# Shaping a nanobody against a ribonuclease P protein

The surface this nanobody covers combines a patch of β-strands with neighbouring helices, where exposed tyrosines and small nonpolar side chains lie among positively charged lysines and arginines. It belongs to the ribonuclease P protein component from Clostridia.

Target sequence: MAKIQTLTLNKEFKRAYYRGRSFATPVLVVYALKNRSGENRLGLTATKKVGKAVKRNRARRVMREAFYLIEQELAQGYDFVLVARVRTAFVSMQQVLEALRRACEKLGLLR

Starting nanobody: QVQLQESGGGLVQPGSSLRLSCAASGFDNYAYYMHWVRQAPGKGPEWVSSIDLFDGDTNYATSVKGRFSISRDNPSKTLYLQMNSLRPEDSAVYYCARGPTDDIDVDDLDSEYRGQGTQVTVSS

A model of the two together, with the target as the first chain:
């Protein structure tokens, strides 16, 4: 599987949150900010509101899997941060993918 | 760019009420939380309350629970803090801030990510 670069620094997440464009769905929230590297990078956030560790880990996993499936359809050169909502841990990966695709379409990030 | 402007502070006597407002602009969806944070002279910043703009879920610091009420009006992009039964220890500059989650790092809250603040002074 292709390796997608990940965001590792708090300041990278904060830049996306505060300077990026965003779109919320009932399933997840997408933040996107153009970067200078030319490659997409992925950050994943699930807080305690999502649930205990098992629920948070599932939420991150399904969002990561959905992003990997759609990534080749996206514009390149963006930092993406996906933020789980409560429902993220309770829906199928296909539902997460559909929500992610919808959000990216609204943000003008589908090729 | 998101801009936040607090208002509604003032000098009041103990036991009084005040309603703070935070006018927000530069965003077109409800994808985030809004927070009130306060800072008294010589003290570190203290989280006060948060609201999820998407579903209206609220949370409060123990020191203000039962006395303060956070609310929002999404069409007008305005956040409110109703403060009742004010005490001298509530005196502070109050800031509103936007964030992606219910977890806000009050110690790393740059002025670019909050408003300029509104002063509340509770004194007899």
């Amino acid at each position: 599987m292709a390796k997608i670069q990940t965001l590792t620094l708090n300041k990278e997440f904060k830049r996306a949150y505060y300077r990026g464009r965003s779109f919320a769905t009932p399933v997840l929230v997408v933040y996107a900010l153009k970067n200078r590297s030319g490659e997409n990078r992925l950050g994943l956030t699930a807080t305690k509101k999502v649930g205990k560790a098992v629920k948070r880990n599932r939420a991150r996993r399904v969002m990561r899997e959905a992003f990997y499936l759609i990534e080749q359809e996206l514009a390149q050169g963006y930092d993406f941060v996906l933020v789980a909502r409560v429902r993220t841990a309770f829906v199928s990966m296909q539902q997460v993918l559909e929500a992610l695709r919808r959000a990216c379409e609204k943000l003008g990030l589908l090729r | 760019q998101v801009q936040l402007q607090e208002s509604g502070g003032g000098l009041v006597q103990p036991g009084s009420s005040l309603r703070l407002s935070c006018a927000a602009s530069g965003f077109d969806n409800y994808a985030y939380y809004m927070h009130w944070v306060r800072q008294a002279p010589g003290k570190g910043p203290e989280w006060v309350s948060s609201i999820d703009l998407f579903d209206g879920d609220t949370n409060y610091a123990t020191s203000v629970k039962g006395r303060f009420s956070i609310s929002r009006d999404n069409p007008s992009k305005t956040l409110y803090l109703q403060m009742n039964s004010l005490r001298p220890e509530d005196s502070a500059v109050y800031y509103c801030a936007r964030g992606p989650t219910d977890d806000i790092d009050v110690d790393d809250l740059d002025s670019e990510y909050r408003g300029q603040g509104t002063q509340v002074t509770v004194s007899s």

Nothing here is measured in a lab: the structures are predictions, and each effect is judged from the computed interface.

Each variant is made from the baseline, the best design so far, and compared with it. Numbering is sequential along each chain and follows no antibody scheme. Target residues are marked "target"; all others belong to the nanobody, whose binding loops are CDR1, CDR2 and CDR3.

## Around target K49

Problem: In CDR2, F54 rests against target A24, P26 and R85, while D57 forms a salt bridge with target K49. What does F54→Y + D57→Y do?

Solution: The modelled interface holds steady, and the baseline stays. Y54 also reaches target T25, Y57 lies against target K49 without pairing charges, and R98 loses a hydrogen bond to the target Y17 backbone. Gains and losses may cancel.

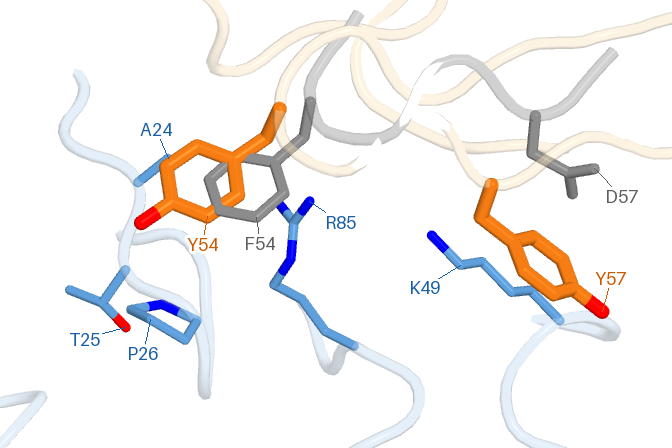
F54→Y + D57→Y beside target A24, P26, K49 and R85, with old side chains gray, new ones orange and target residues blue. Here and below, any dashes link polar atoms that lie close in one sampled model; the discussion ignores those that don't recur across predictions.

Problem: Y33 in CDR1 hydrogen-bonds to target K49. In CDR3, D102 grazes target T47 and K49, and Y113 leans on target K14 and Y18. How does Y33→P + D102→E + Y113→F fare?

Solution: It is predicted to impair binding severely. No reliable pose emerges. Proline cannot make the tyrosine's hydrogen bond and may distort CDR1, although its effect is not isolated.

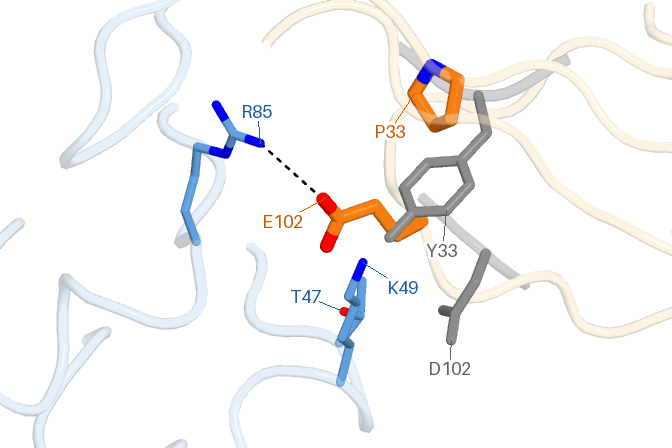
Y33→P + D102→E with target T47, K49 and R85.

## CDR3 and the target's tyrosines

Problem: P100 in CDR3 sits against target Y17 and Y31. F54 touches target A24, P26 and R85, and D57 pairs with target K49. What follows from F54→L + D57→E + P100→F?

Solution: Predicted binding is about the same, so the baseline remains. L54 still meets target A24 and R85, E57 keeps the salt bridge, and F100 adds target Y18. Hydrogen bonds lost by Y33 and R98 may offset the new packing.

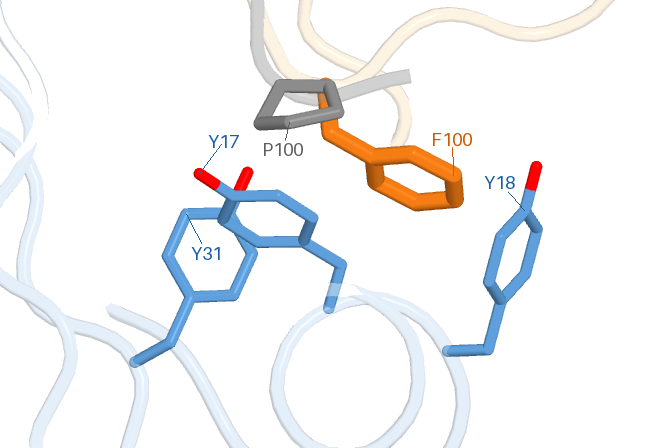
P100→F among target Y17, Y18 and Y31.

Problem: N29 in CDR1 hydrogen-bonds to the side chain and backbone of target S22, and P100 contacts target Y17 and Y31. What about N29→F + P100→F?

Solution: The modelled interface deteriorates sharply, leaving the nanobody's placement uncertain. Since F100 is tolerated in the previous combination, suspicion falls on F29, whose side chain cannot hydrogen-bond as asparagine does.

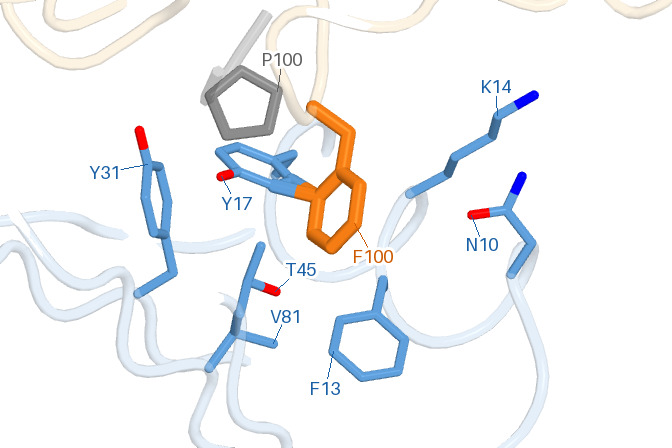
P100→F with target residues including K14, Y17 and Y31.

Problem: R98 hydrogen-bonds to the target Y17 backbone and, through its own backbone, to target Y18. T101 touches target T47, and Y113 touches target K14 and Y18. What does R98→E + T101→Q + Y113→F do?

Solution: Predicted binding is greatly impaired, with no dependable pose. A positively charged target apparently does not guarantee that an added acid helps, though any of these mutations could be responsible.

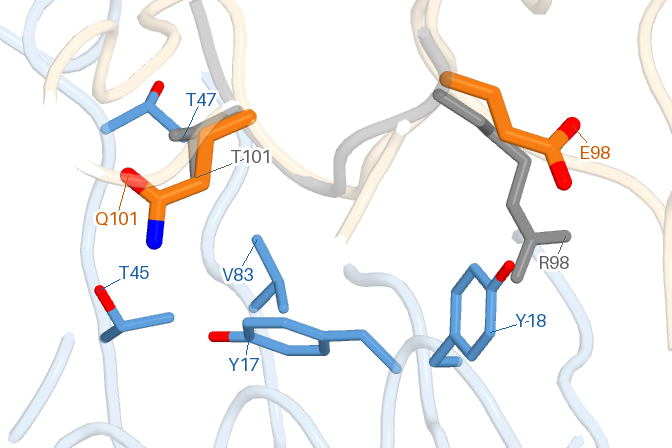
R98→E + T101→Q near target Y17, Y18 and T47.

## CDR1 and CDR2 along the strands

Problem: D52 in CDR2 forms salt bridges with target K49 and R85. F54 covers target A24, P26 and R85, and Y113 covers target K14 and Y18. How does D52→W + F54→E + Y113→I compare?

Solution: The modelled interface deteriorates, and its geometry becomes unclear. One plausible cost is putting a bulky, neutral ring where an acid serves neighbouring positive charges.

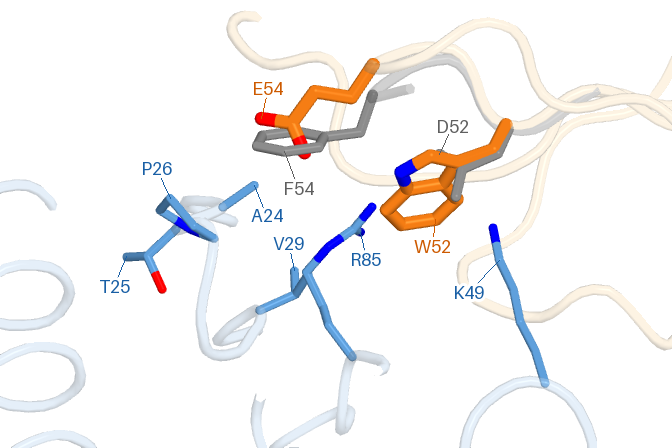
D52→W + F54→E laid onto the baseline's pose, near target A24, K49 and R85.

Problem: A31 in CDR1 nestles against target A24 and V29, its backbone hydrogen-bonded to target Y31. F54 shares target A24 and also meets target P26 and R85. What happens with A31→L + F54→S?

Solution: The pair is predicted to impair binding. Without a trustworthy pose the cause is conjecture: leucine may crowd alanine's space, while serine offers little nonpolar surface.

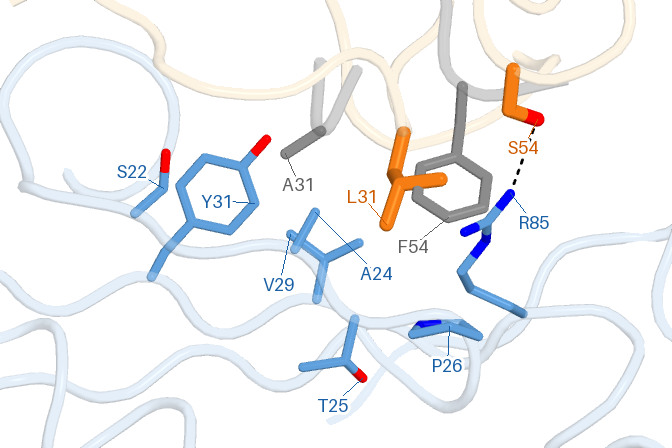
A31→L + F54→S beside target A24, V29, Y31 and R85.

Problem: Y32 in CDR1 only brushes target Y31, and D55 in CDR2 forms a salt bridge with target K49. What is the effect of Y32→M + D55→W?

Solution: Here the modelled interface deteriorates. No clear arrangement is predicted, but tryptophan cannot pair charges with lysine, which may account for part of the loss.

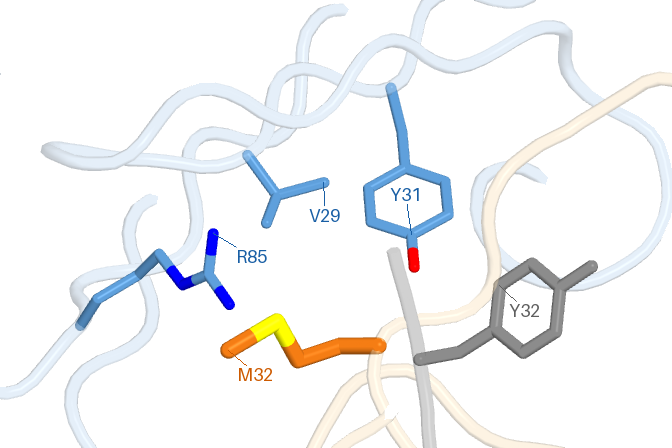
Y32→M with target V29, Y31 and R85.

Problem: D108 in CDR3 holds target K14 by a salt bridge and a backbone hydrogen bond. A31 contacts target A24, V29 and Y31, and F54 contacts target A24, P26 and R85. How does A31→K + F54→E + D108→Y fare?

Solution: It is predicted to impair binding heavily, and the nanobody finds no convincing position. Adding a lysine near a basic surface, charging a packing residue and removing a salt bridge could all contribute.

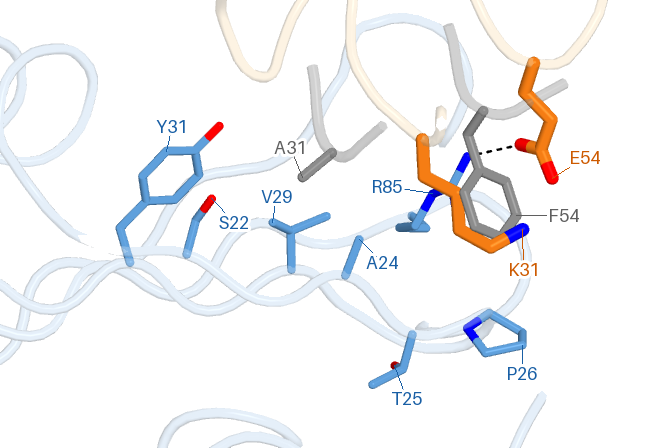
A31→K + F54→E near target A24, V29 and R85.

Problem: N29 hydrogen-bonds to target S22, F54 lies on target A24, P26 and R85, and D108 pairs with target K14. What comes of N29→L + F54→G + D108→I?

Solution: The modelled interface deteriorates, with contacts too uncertain to read. Each mutation removes an interacting group, so the cost may be shared.

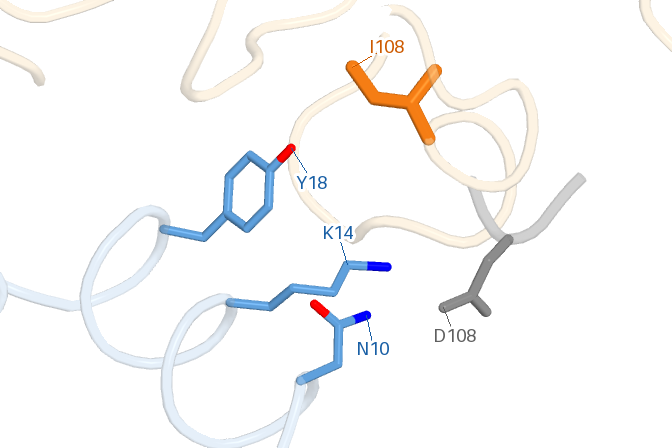
D108→I laid onto the baseline's pose, beside target N10, K14 and Y18.

## Along CDR3

Problem: P100 lies against target Y17 and Y31, and Y113 against target K14 and Y18. What does P100→E + Y113→V do?

Solution: The modelled interface deteriorates drastically, and no pose is credible. The target's aromatic rings probably suit nonpolar proline or phenylalanine better than a carboxylate, which is costly to strip of water.

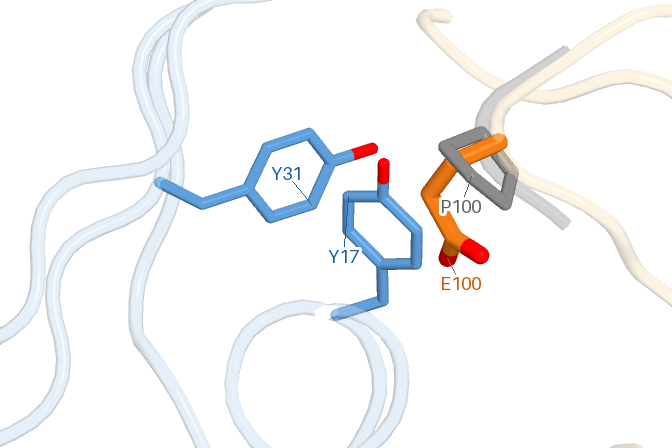
P100→E beside target Y17 and Y31.

Problem: D108 and Y113 both engage target K14, with Y113 also on target Y18. F54 meets target A24, P26 and R85. How does F54→V + D108→E + Y113→V compare?

Solution: Predicted binding hardly changes, and the starting design remains the baseline. The pose shifts: V54 keeps target R85, V113 keeps target Y18, and E108 scarcely reaches target K14. Y32 settles onto target S22, A24 and V29, perhaps compensating. Tolerance of V113 here points toward E100 as the previous variant's problem.

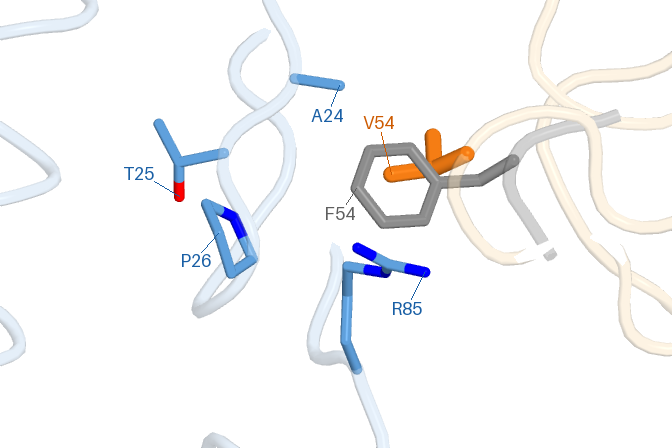
F54→V with target A24, T25, P26 and R85.

Problem: D57 forms a salt bridge with target K49, whereas D103 in CDR3 has no lasting contact with the target. What follows from D57→S + D103→E?

Solution: The modelled interface improves, and this variant becomes the baseline. S57 hydrogen-bonds to target K49, while E103 lies against target T47 and hydrogen-bonds to the target K48 backbone. R98 gains packing with target Y18, and D102 with target K49. Glutamate's extra methylene plausibly supplies the reach that aspartate lacks, though neither mutation is tested alone.

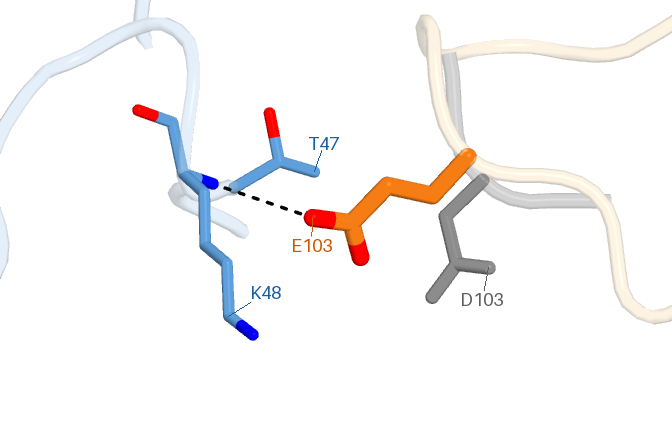
D103→E beside target T47 and K48.

## CDR1 and its neighbouring loops

Problem: In this baseline, Y32 hydrogen-bonds to the target Y17 backbone and rests on target Y31. D28, also in CDR1, makes no consistent contact. What does D28→N + Y32→F do?

Solution: It is predicted to impair binding. F32, lacking the hydroxyl, moves onto target S22, F23, A24 and V29. The P100 backbone replaces that of A31 in bonding to target Y31, and Y33 loses its bond to target K49. These exchanges do not clearly explain the result; neutralizing D28 might weaken long-range attraction to the basic target.

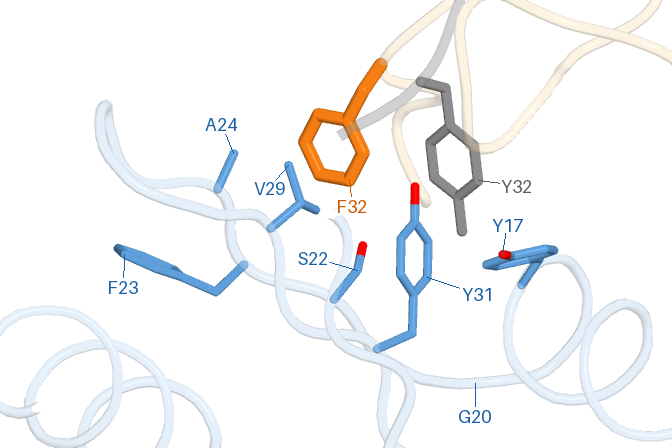
Y32→F among target Y17, S22, F23, A24, V29 and Y31.

Problem: Y30 in CDR1 skims target A24, D28 has no regular partner, and Y32 engages target Y17 and Y31. What about D28→N + Y30→N + Y32→F?

Solution: The modelled interface deteriorates relative to the baseline. N30 hydrogen-bonds to target S22, and F32 meets target S22 and Y31, but A31 and Y33 again lose their hydrogen bonds. The cost may lie in the mutations shared with the previous variant.

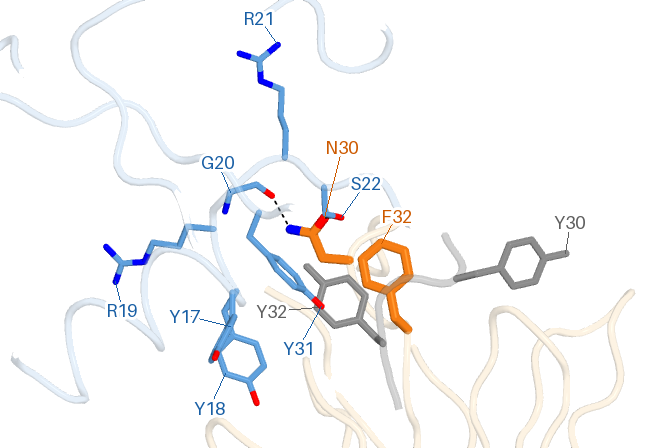
Y30→N + Y32→F near target Y17, S22 and Y31.

Problem: In CDR3, R98 both hydrogen-bonds to and lies against target Y18, which G99 grazes. Y113 covers target K14 and Y18. How does R98→F + G99→N + Y113→S fare?

Solution: Predicted binding is impaired. All three new residues remain near target Y18, but F98 lacks arginine's hydrogen bond to that residue's backbone, N99 adds little, and S113 no longer covers target K14. A weaker hold on this helix is a likely cause.

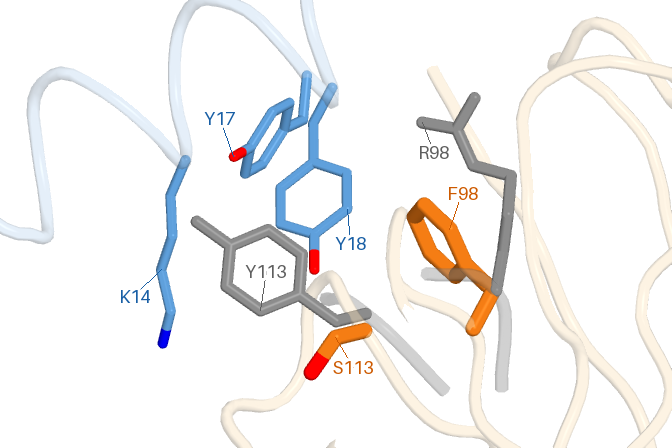
R98→F + Y113→S with target K14, Y17 and Y18.

Problem: S57 hydrogen-bonds to target K49, and E103 contacts target T47 and the target K48 backbone. What happens with S57→E + E103→H?

Solution: This variant is predicted to impair binding. E57 restores a salt bridge with target K49, but H103 finds no stable contact. Because E57 is tolerated in an earlier combination, losing E103 is the likelier cause.

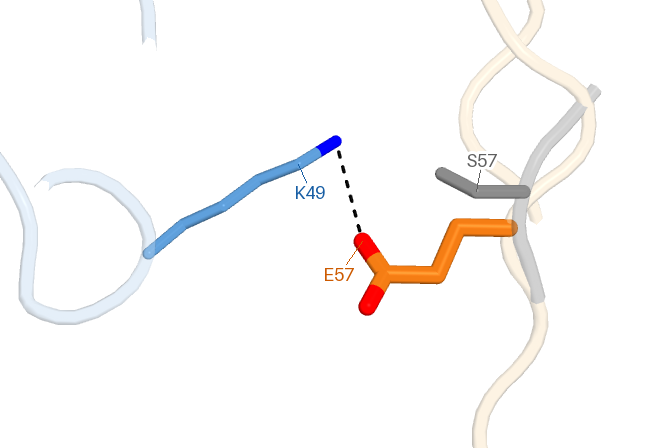
S57→E beside target K49.

Problem: Y30 lightly touches target A24, Y32 engages target Y17 and Y31, and F54 now spans target A24, T25, P26 and R85. What does Y30→N + Y32→F + F54→L do?

Solution: The modelled interface improves greatly, making this the new baseline. In a shifted pose, F32 covers target S22, F23, A24 and V29, L54 meets target A24 and R85, and N30 just brushes target S22. The P100 backbone hydrogen-bonds to target Y31, and T101 reaches target V83. The A31 and Y33 hydrogen bonds disappear, as does the bridge from D52 to target R85.

Y30→N + Y32→F fares worse when accompanied by D28→N, so keeping D28, adding L54, or both appear to matter. The smaller leucine may let F32 settle better onto the strands.

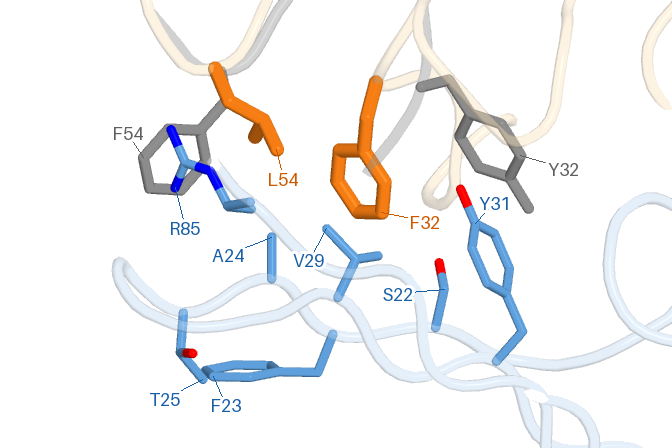
Y32→F + F54→L among target S22, F23, A24, V29 and R85.

## The whole interface

That variant is the best overall, carrying Y30→N + Y32→F + F54→L + D57→S + D103→E. Its interface is confidently modelled, and its predicted binding is much improved over the start.

Final nanobody: QVQLQESGGGLVQPGSSLRLSCAASGFDNNAFYMHWVRQAPGKGPEWVSSIDLLDGSTNYATSVKGRFSISRDNPSKTLYLQMNSLRPEDSAVYYCARGPTDEIDVDDLDSEYRGQGTQVTVSS

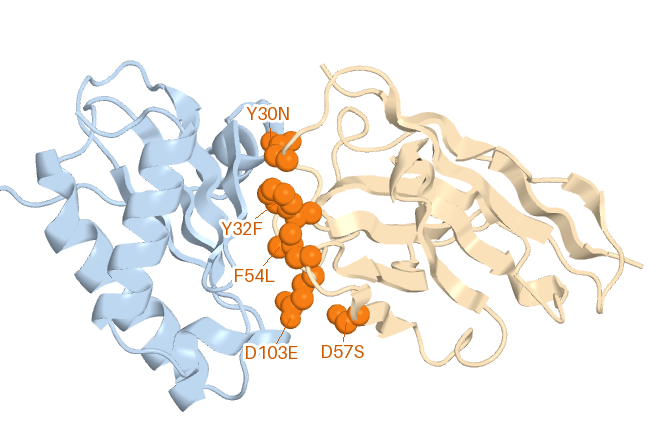
The final complex, with the target pale blue, the nanobody pale orange and side chains that differ from the start as orange spheres.

On the strands around target A24, the predictions favor nonpolar side chains, with F32 and L54 together. Around target K49, they favor the acids D52 and D55 plus a hydrogen-bonding S57. T101, D102 and the longer acid E103 gather around target T47, with E103 reaching the target K48 backbone.

At the target's tyrosines, they favor a nonpolar residue such as P100, alongside R98 and backbone hydrogen bonds from positions 98 to 100. Target K14 is met by the acids D108 and D110, while Y113 covers both it and target Y18.

The predictions argue against proline at 33, bulky residues at 31, nonpolar replacements for N29, tryptophan at 52 or 55, glutamate at 54, 98 or 100, and removing the charge at 28, 103 or 108. Each warning comes from combined mutations and is therefore tentative. Overall, the modelled target prefers fitted nonpolar packing on its strands and tyrosines, bordered by acids that reach its lysines.